# Tuning a nanobody against a bacterial S4 domain protein

The target was a bacterial RNA-binding S4 domain-containing protein. The site addressed by the nanobody combined an exposed strand near the N terminus, the loop following it, and a neighboring helical surface.

Target sequence: MSGRKLQQLDFALRGEFITLDALLKATGLADSGGAAKQLIQSGQVQVDGREELRRGAKLRAGQVVAVSGARVRLLAAEGAGSA

Starting nanobody: DVQLVESGGGLVQAGGSLRLSCAASGFTSSSGFGYWGRQAPGKGREWVSGIVDEPGYLAYASSVKGRFTISRDNAKNTLYLQMNNLKPEDTALYYCARGYDVYSDDDRPYWGQGTQVTVSS

Backbone model:
Amino acid sequence: MSGRKLQQLDFALRGEFITLDALLKATGLADSGGAAKQLIQSGQVQVDGREELRRGAKLRAGQVVAVSGARVRLLAAEGAGSA
Amino acid sequence: DVQLVESGGGLVQAGGSLRLSCAASGFTSSSGFGYWGRQAPGKGREWVSGIVDEPGYLAYASSVKGRFTISRDNAKNTLYLQMNNLKPEDTALYYCARGYDVYSDDDRPYWGQGTQVTVSS
Repeated sequence: MSGRKLQQLDFALRGEFITLDALLKATGLADSGGAAKQLIQSGQVQVDGREELRRGAKLRAGQVVAVSGARVRLLAAEGAGSA
Repeated sequence: DVQLVESGGGLVQAGGSLRLSCAASGFTSSSGFGYWGRQAPGKGREWVSGIVDEPGYLAYASSVKGRFTISRDNAKNTLYLQMNNLKPEDTALYYCARGYDVYSDDDRPYWGQGTQVTVSS
């Protein structure tokens, strides 16, 4: 309990989206694509407060991914003008 | 053989700057991903900053956003972390990770040994 910290990450997307499994791998929240698949399909990942079971779910600016120990905010790339 | 060697760490006073380097050998992909993490004594690992070449993103932990800048030099096959306005809280072993393809099931990242950053108040 005392050693658990929620880490806040900000991701600026240059394209329209990143897939959920790629996001988990790129942030080290999963050590491989296979690890990301298992984490997602076991129901341990939420997108915008809802369980997401699809490893290929497309994540876009404005969305929030939660997993044990981390919360990732997806942001528009600077100069894109969207929110 | 892929080897990652971090360098550029050291002792610096609060408010100072350092630039960390992660030089890769045997790693030739320009379309991969990389990130920096850190671990302070008695604390869990903390992800610091990452870069993905395709579709492209730059990302930062909230605690370092605005102070740290990640970049890549493809000609030198090197990942950098420019750290400005350093604080004692940034004291940690900094390590890099690199991978060929963020979308591959089997592409586990390669890791360096780390470089120590110590920020005195």

All structures and binding outcomes here came from computation, and laboratory measurements might tell a different story. Residues are numbered sequentially along each chain, without an antibody numbering scheme.

In the starting model, binder residues L58, Y60 and S62 ran alongside the target strand, forming backbone hydrogen bonds with its A12, D10 and Q8. CDR1 rested against target K25 and G28, while CDR3 covered the helix around A22 and K25 and reached G33, G34 and R55. Each trial made one or two replacements in the template, meaning the best design up to that point, and was judged against it.

## The loops around the target's helix and strand

Trial 1 made the replacement S104->R in CDR3, and computed binding went down. Serine and arginine both hydrogen bonded to target K25 through their backbone, so the longer side chain added no contact. Bringing a positive charge near a lysine may have been the cost. The starting design remained the template.

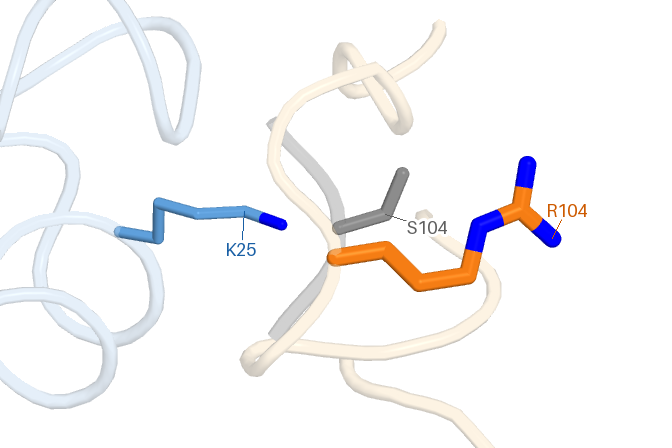
S104->R beside target K25, with the old side chain in gray, the new one in orange and the target in blue. In every panel, a dashed line is a polar contact in that particular model; the description keeps to bonds found in a majority of the models.

Trial 2 combined Y57->V in CDR2 with D107->Y in CDR3, and predicted binding was far weaker. Binder Y57 had lain against a hydrophobic patch formed by target F11, L13 and I18, whereas D107 had only grazed target K25. The variant could not be placed reliably on the target, leaving no new contacts to interpret. Either replacement could have been responsible, and both were dropped.

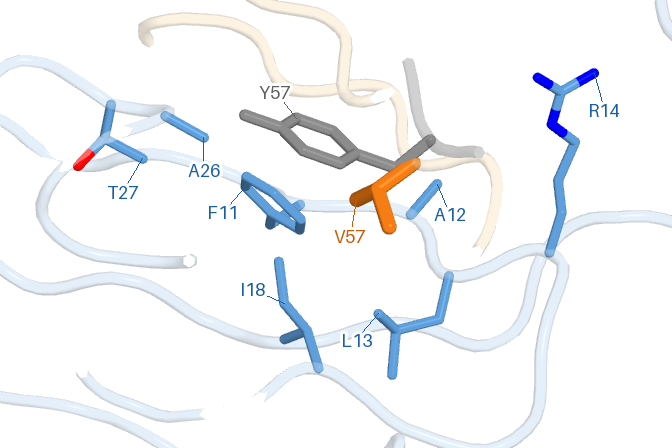
Y57->V with the surrounding target residues, including F11, L13 and I18.

In trial 3, F33->R in CDR1 was predicted to impair binding severely. The phenylalanine ring had leaned on target K25, and with arginine no dependable complex emerged. Lysine carries a hydrocarbon stem beneath its charged tip, which makes an aromatic ring a good neighbor. Arginine probably exchanged that fit for charge repulsion, and it was not kept.

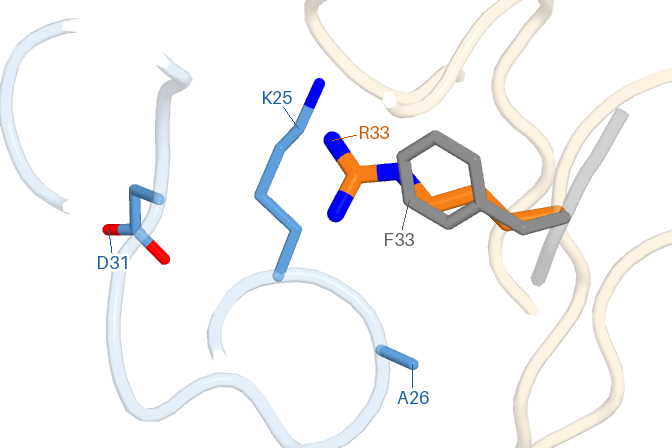
F33->R near target K25, A26 and D31.

Trial 4 paired L58->T in CDR2 with G99->D in CDR3, and the modelled interaction got much weaker. Binder L58 had formed a backbone hydrogen bond with target A12, while G99 had no lasting contact. The variant's position on the target was too uncertain to explain the loss. A glycine can matter without touching the target, by permitting a tight loop shape, but this trial could not separate the two replacements. The template stayed unchanged.

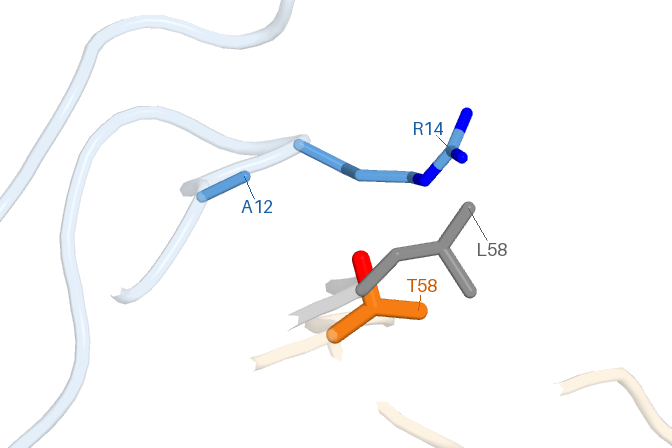
L58->T with target A12 and R14.

## Aromatic side chains at the interface

Trial 5 tested F33->Y, which was computed to be favorable. Tyrosine lay against target K25 as phenylalanine had. Elsewhere, binder Y57 gained packing against target R14, and binder G56 lost its backbone hydrogen bond to that residue. Keeping the ring while adding a hydroxyl may have suited the partly polar surroundings of the lysine, although no new hydrogen bond at position 33 accounted for the gain. Y33 entered the template.

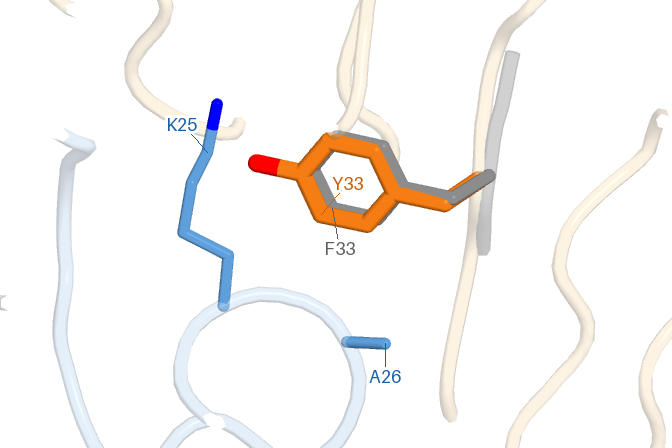
F33->Y next to target K25 and A26.

With Y35->M in trial 6, predicted binding was weaker. The CDR1 tyrosine had rested on target G28, but methionine only brushed G28 and K25. Glycine leaves the backbone exposed, and a broad, rigid ring probably covered that surface better than a flexible chain could. Y35 was retained.

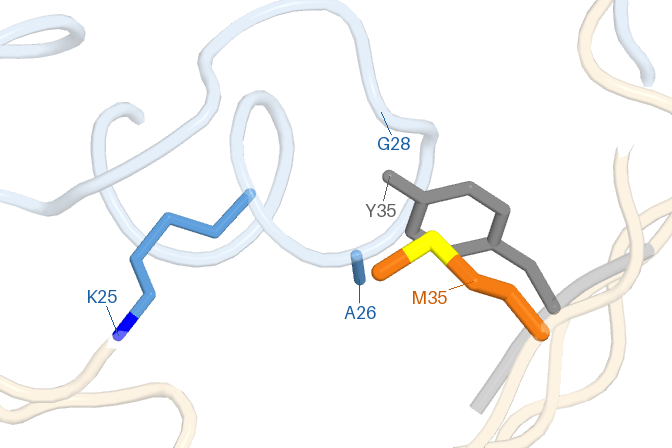
Y35->M with target K25, A26 and G28.

Trial 7 introduced Y103->F and R108->K in CDR3, and computed binding went down. The ring at position 103 still touched target A22. Lysine at 108 settled against target S32, where arginine had only skimmed D31 and S32. These contacts did not explain the loss, a reminder that even conservative replacements can carry a cost. Neither was carried forward.

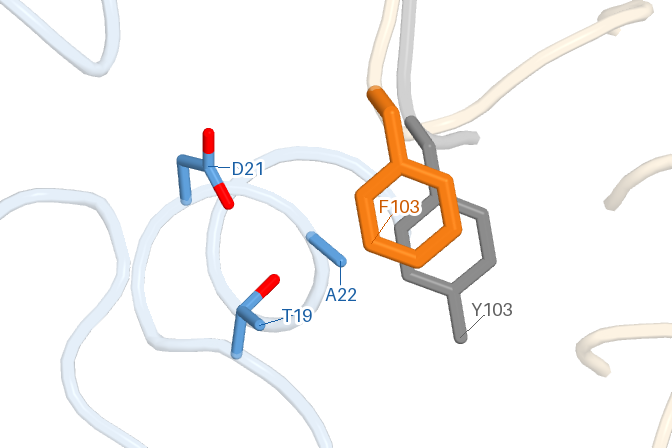
Y103->F near target T19, D21 and A22.

Trial 8 brought together Y57->S in CDR2 and Y100->K in CDR3, and the modelled interaction got stronger. In the template, Y57 had contacted target F11, L13, R14 and I18 and hydrogen bonded to the backbone of F17. Serine kept the F11 contact and bonded to the backbone of R14 instead. Position 100 made no persistent contact before or after.

New packing also appeared between binder Y33 and target A26, binder V52 and target F11, and binder P55 and target R14. A smaller residue at 57 may have let its neighbors approach more closely, though an indirect contribution from K100 could not be excluded. Both replacements joined the template.

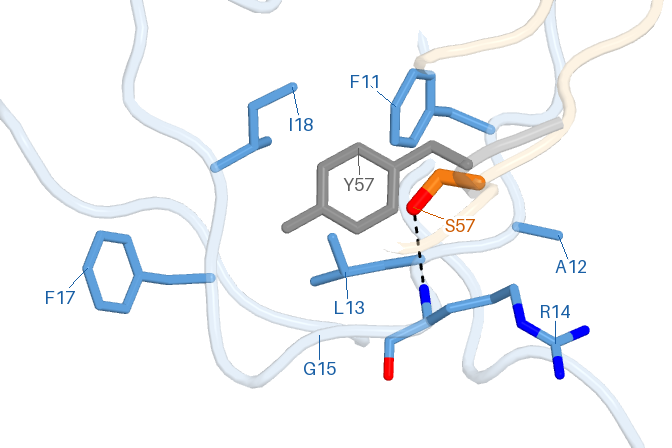
Y57->S among target residues including F11, L13, R14, F17 and I18.

## The CDR2 edge and neighboring CDR1

In trial 9, E54->A left predicted binding about the same. Neither glutamate nor alanine at this CDR2 position engaged the target consistently, which suggested that the negative charge contributed little. The template kept E54.

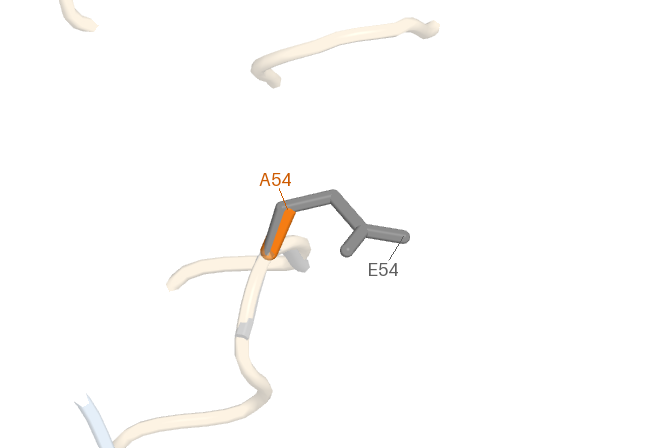
E54->A, with no target residue close enough to be drawn.

Trial 10 joined the reversion Y33->F to P55->G, and the pair was computed to be unfavorable. Phenylalanine preserved the packing against target K25 and A26. Proline at 55 had both touched target R14 and hydrogen bonded to it through the binder backbone, whereas glycine scarcely reached it. A looser CDR2 could have contributed, but phenylalanine had already fared worse than tyrosine in trial 5, so glycine could not be assigned the loss. Both were discarded.

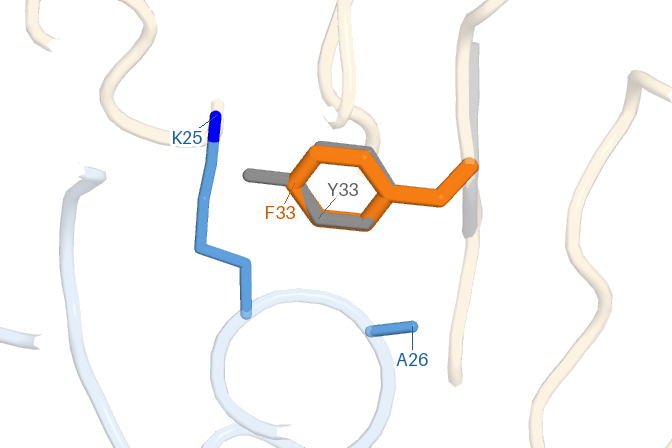
Y33->F beside target K25 and A26.

Trial 11 made S31->N in CDR1 and L58->T in CDR2, which together were predicted to improve binding. Position 31 had no stable target contact in either form, and threonine retained leucine's backbone hydrogen bond with target A12, so the contacts offered no explanation. Threonine favors extended strands and might have steadied that pairing, but its effect was not isolated.

Both replacements were adopted. Because L58->T had also been part of trial 4, suspicion for that earlier loss shifted toward G99->D, although the template had changed in between.

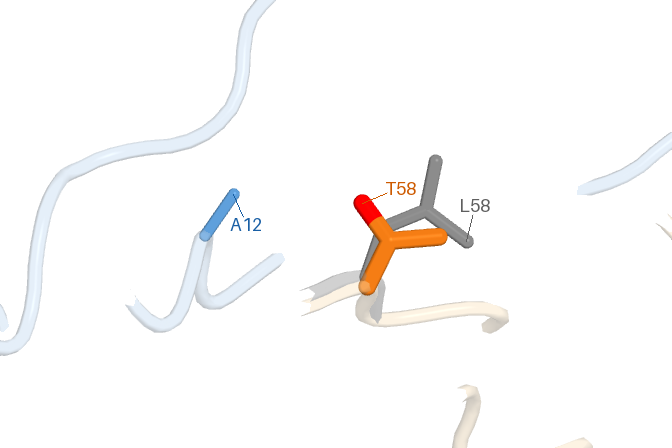
L58->T alongside target A12.

For Y33->Q in trial 12, computed binding went down sharply. Glutamine still touched target A26 but lost the packing against K25. A close approach between the like charges of binder K65 and target R73 also disappeared, without rescuing the design. Taken with the arginine and phenylalanine variants, this suggested that position 33 needed an aromatic ring and that polarity alone was no substitute. Tyrosine stayed.

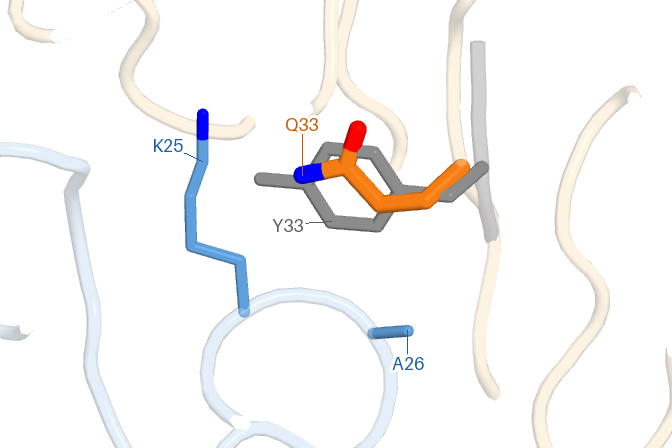
Y33->Q with target K25 and A26.

## Contacts around target F11, R14 and K25

Trial 13 tested S57->F, and predicted binding was much weaker. Phenylalanine spread across target F11, L13, R14 and I18, much as the original tyrosine had. However, serine's hydrogen bond to the R14 backbone was gone, and binder V52 no longer reached target F11. A large ring thus touched more of the hydrophobic patch while apparently spoiling the fit around it. This single replacement supported a real role for S57, which remained in the template.

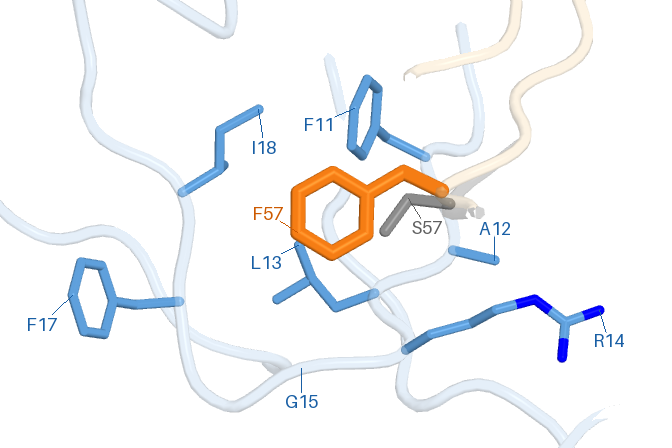
S57->F among target residues including F11, L13, R14 and I18.

Trial 14 combined S57->D with S104->W, and the modelled interaction was essentially unchanged. Aspartate kept the contact with target F11 and the hydrogen bond to the R14 backbone, and also touched L13. Tryptophan preserved the bond from the binder backbone to target K25, while binder R108 gained packing against target S32.

Unless opposing effects cancelled, position 57 accepted another small polar residue and position 104 tolerated bulk. That would fit charge, more than size, being the problem with arginine in trial 1. Neither replacement was adopted.

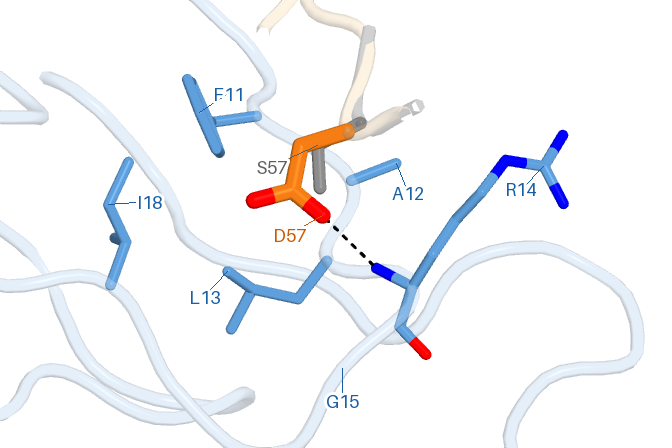
S57->D with nearby target residues, including F11, L13 and R14.

In trial 15, Y33->F and V102->P were computed to be strongly unfavorable. Position 33 kept its contacts with target K25 and A26. Proline at 102 retained the backbone hydrogen bond to K25 but lost valine's packing against target A22, and a new contact between binder V52 and target A26 did not compensate. Uncovering A22 or constraining CDR3 with proline may have added to the cost of losing the tyrosine hydroxyl. The template was left as it was.

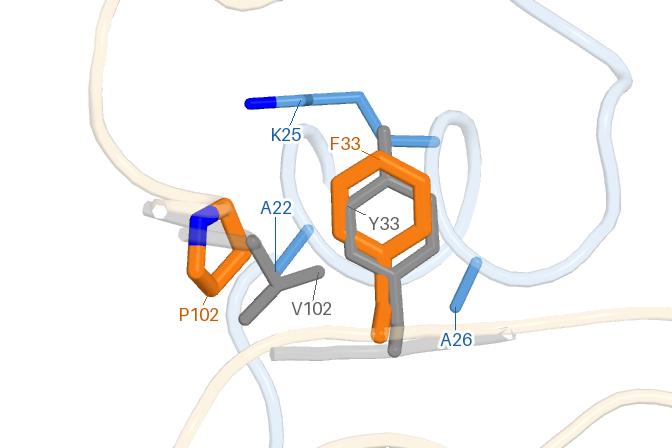
V102->P and Y33->F with target A22, K25 and A26.

Trial 16 made P55->V, and computed binding held roughly level. Proline's packing against target R14 gave way to a hydrogen bond from the valine backbone to the same residue. Binder Y35 and V52 gained contact with target A26, and binder S57 with target L13. These extra contacts brought no clear predicted benefit, so P55 stayed.

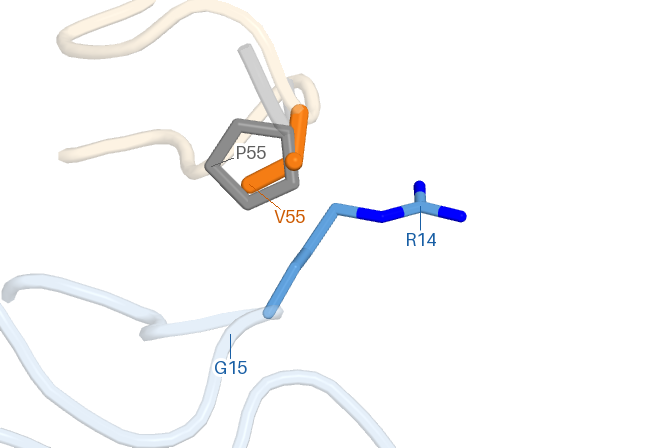
P55->V near target R14 and G15.

## The interface as a whole

The best design was the template established in trial 11. It carried S31->N, F33->Y, Y57->S, L58->T and Y100->K. Its predicted binding was far stronger than that of the starting nanobody, and its interface was modelled with confidence.

Final nanobody: DVQLVESGGGLVQAGGSLRLSCAASGFTSSNGYGYWGRQAPGKGREWVSGIVDEPGSTAYASSVKGRFTISRDNAKNTLYLQMNNLKPEDTALYYCARGKDVYSDDDRPYWGQGTQVTVSS

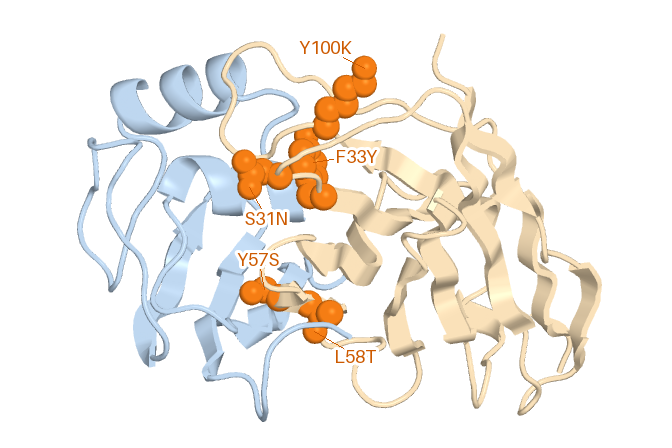
The final complex, with the target in pale blue, the binder in pale orange and the side chains that differ from the start as orange spheres.

The predictions favored a binder that paired its backbone with the target strand through positions 58, 60 and 62, while the CDR3 backbone held target K25, G33 and G34. Binder W47 packed against target L9 and T27, and salt bridges linked binder K65 to target D10 and binder D105 to target R55, although these binder residues were never varied.

Among the tested positions, the models preferred tyrosine at 33 against target K25 and A26, tyrosine at 35 over G28, and a small polar residue at 57 that could bond to the R14 backbone and leave room around F11. Keeping V102 and Y103 against target A22 was also favored, as were N31, T58 and K100, but only on the evidence of paired replacements. Positions 54 and 55 tolerated alanine and valine, respectively.

The predictions argued against giving up the ring at 33 or 35, placing phenylalanine at 57, or putting arginine beside target K25 at 33 or 104. Less directly, they also warned against aspartate at 99 and proline at 102.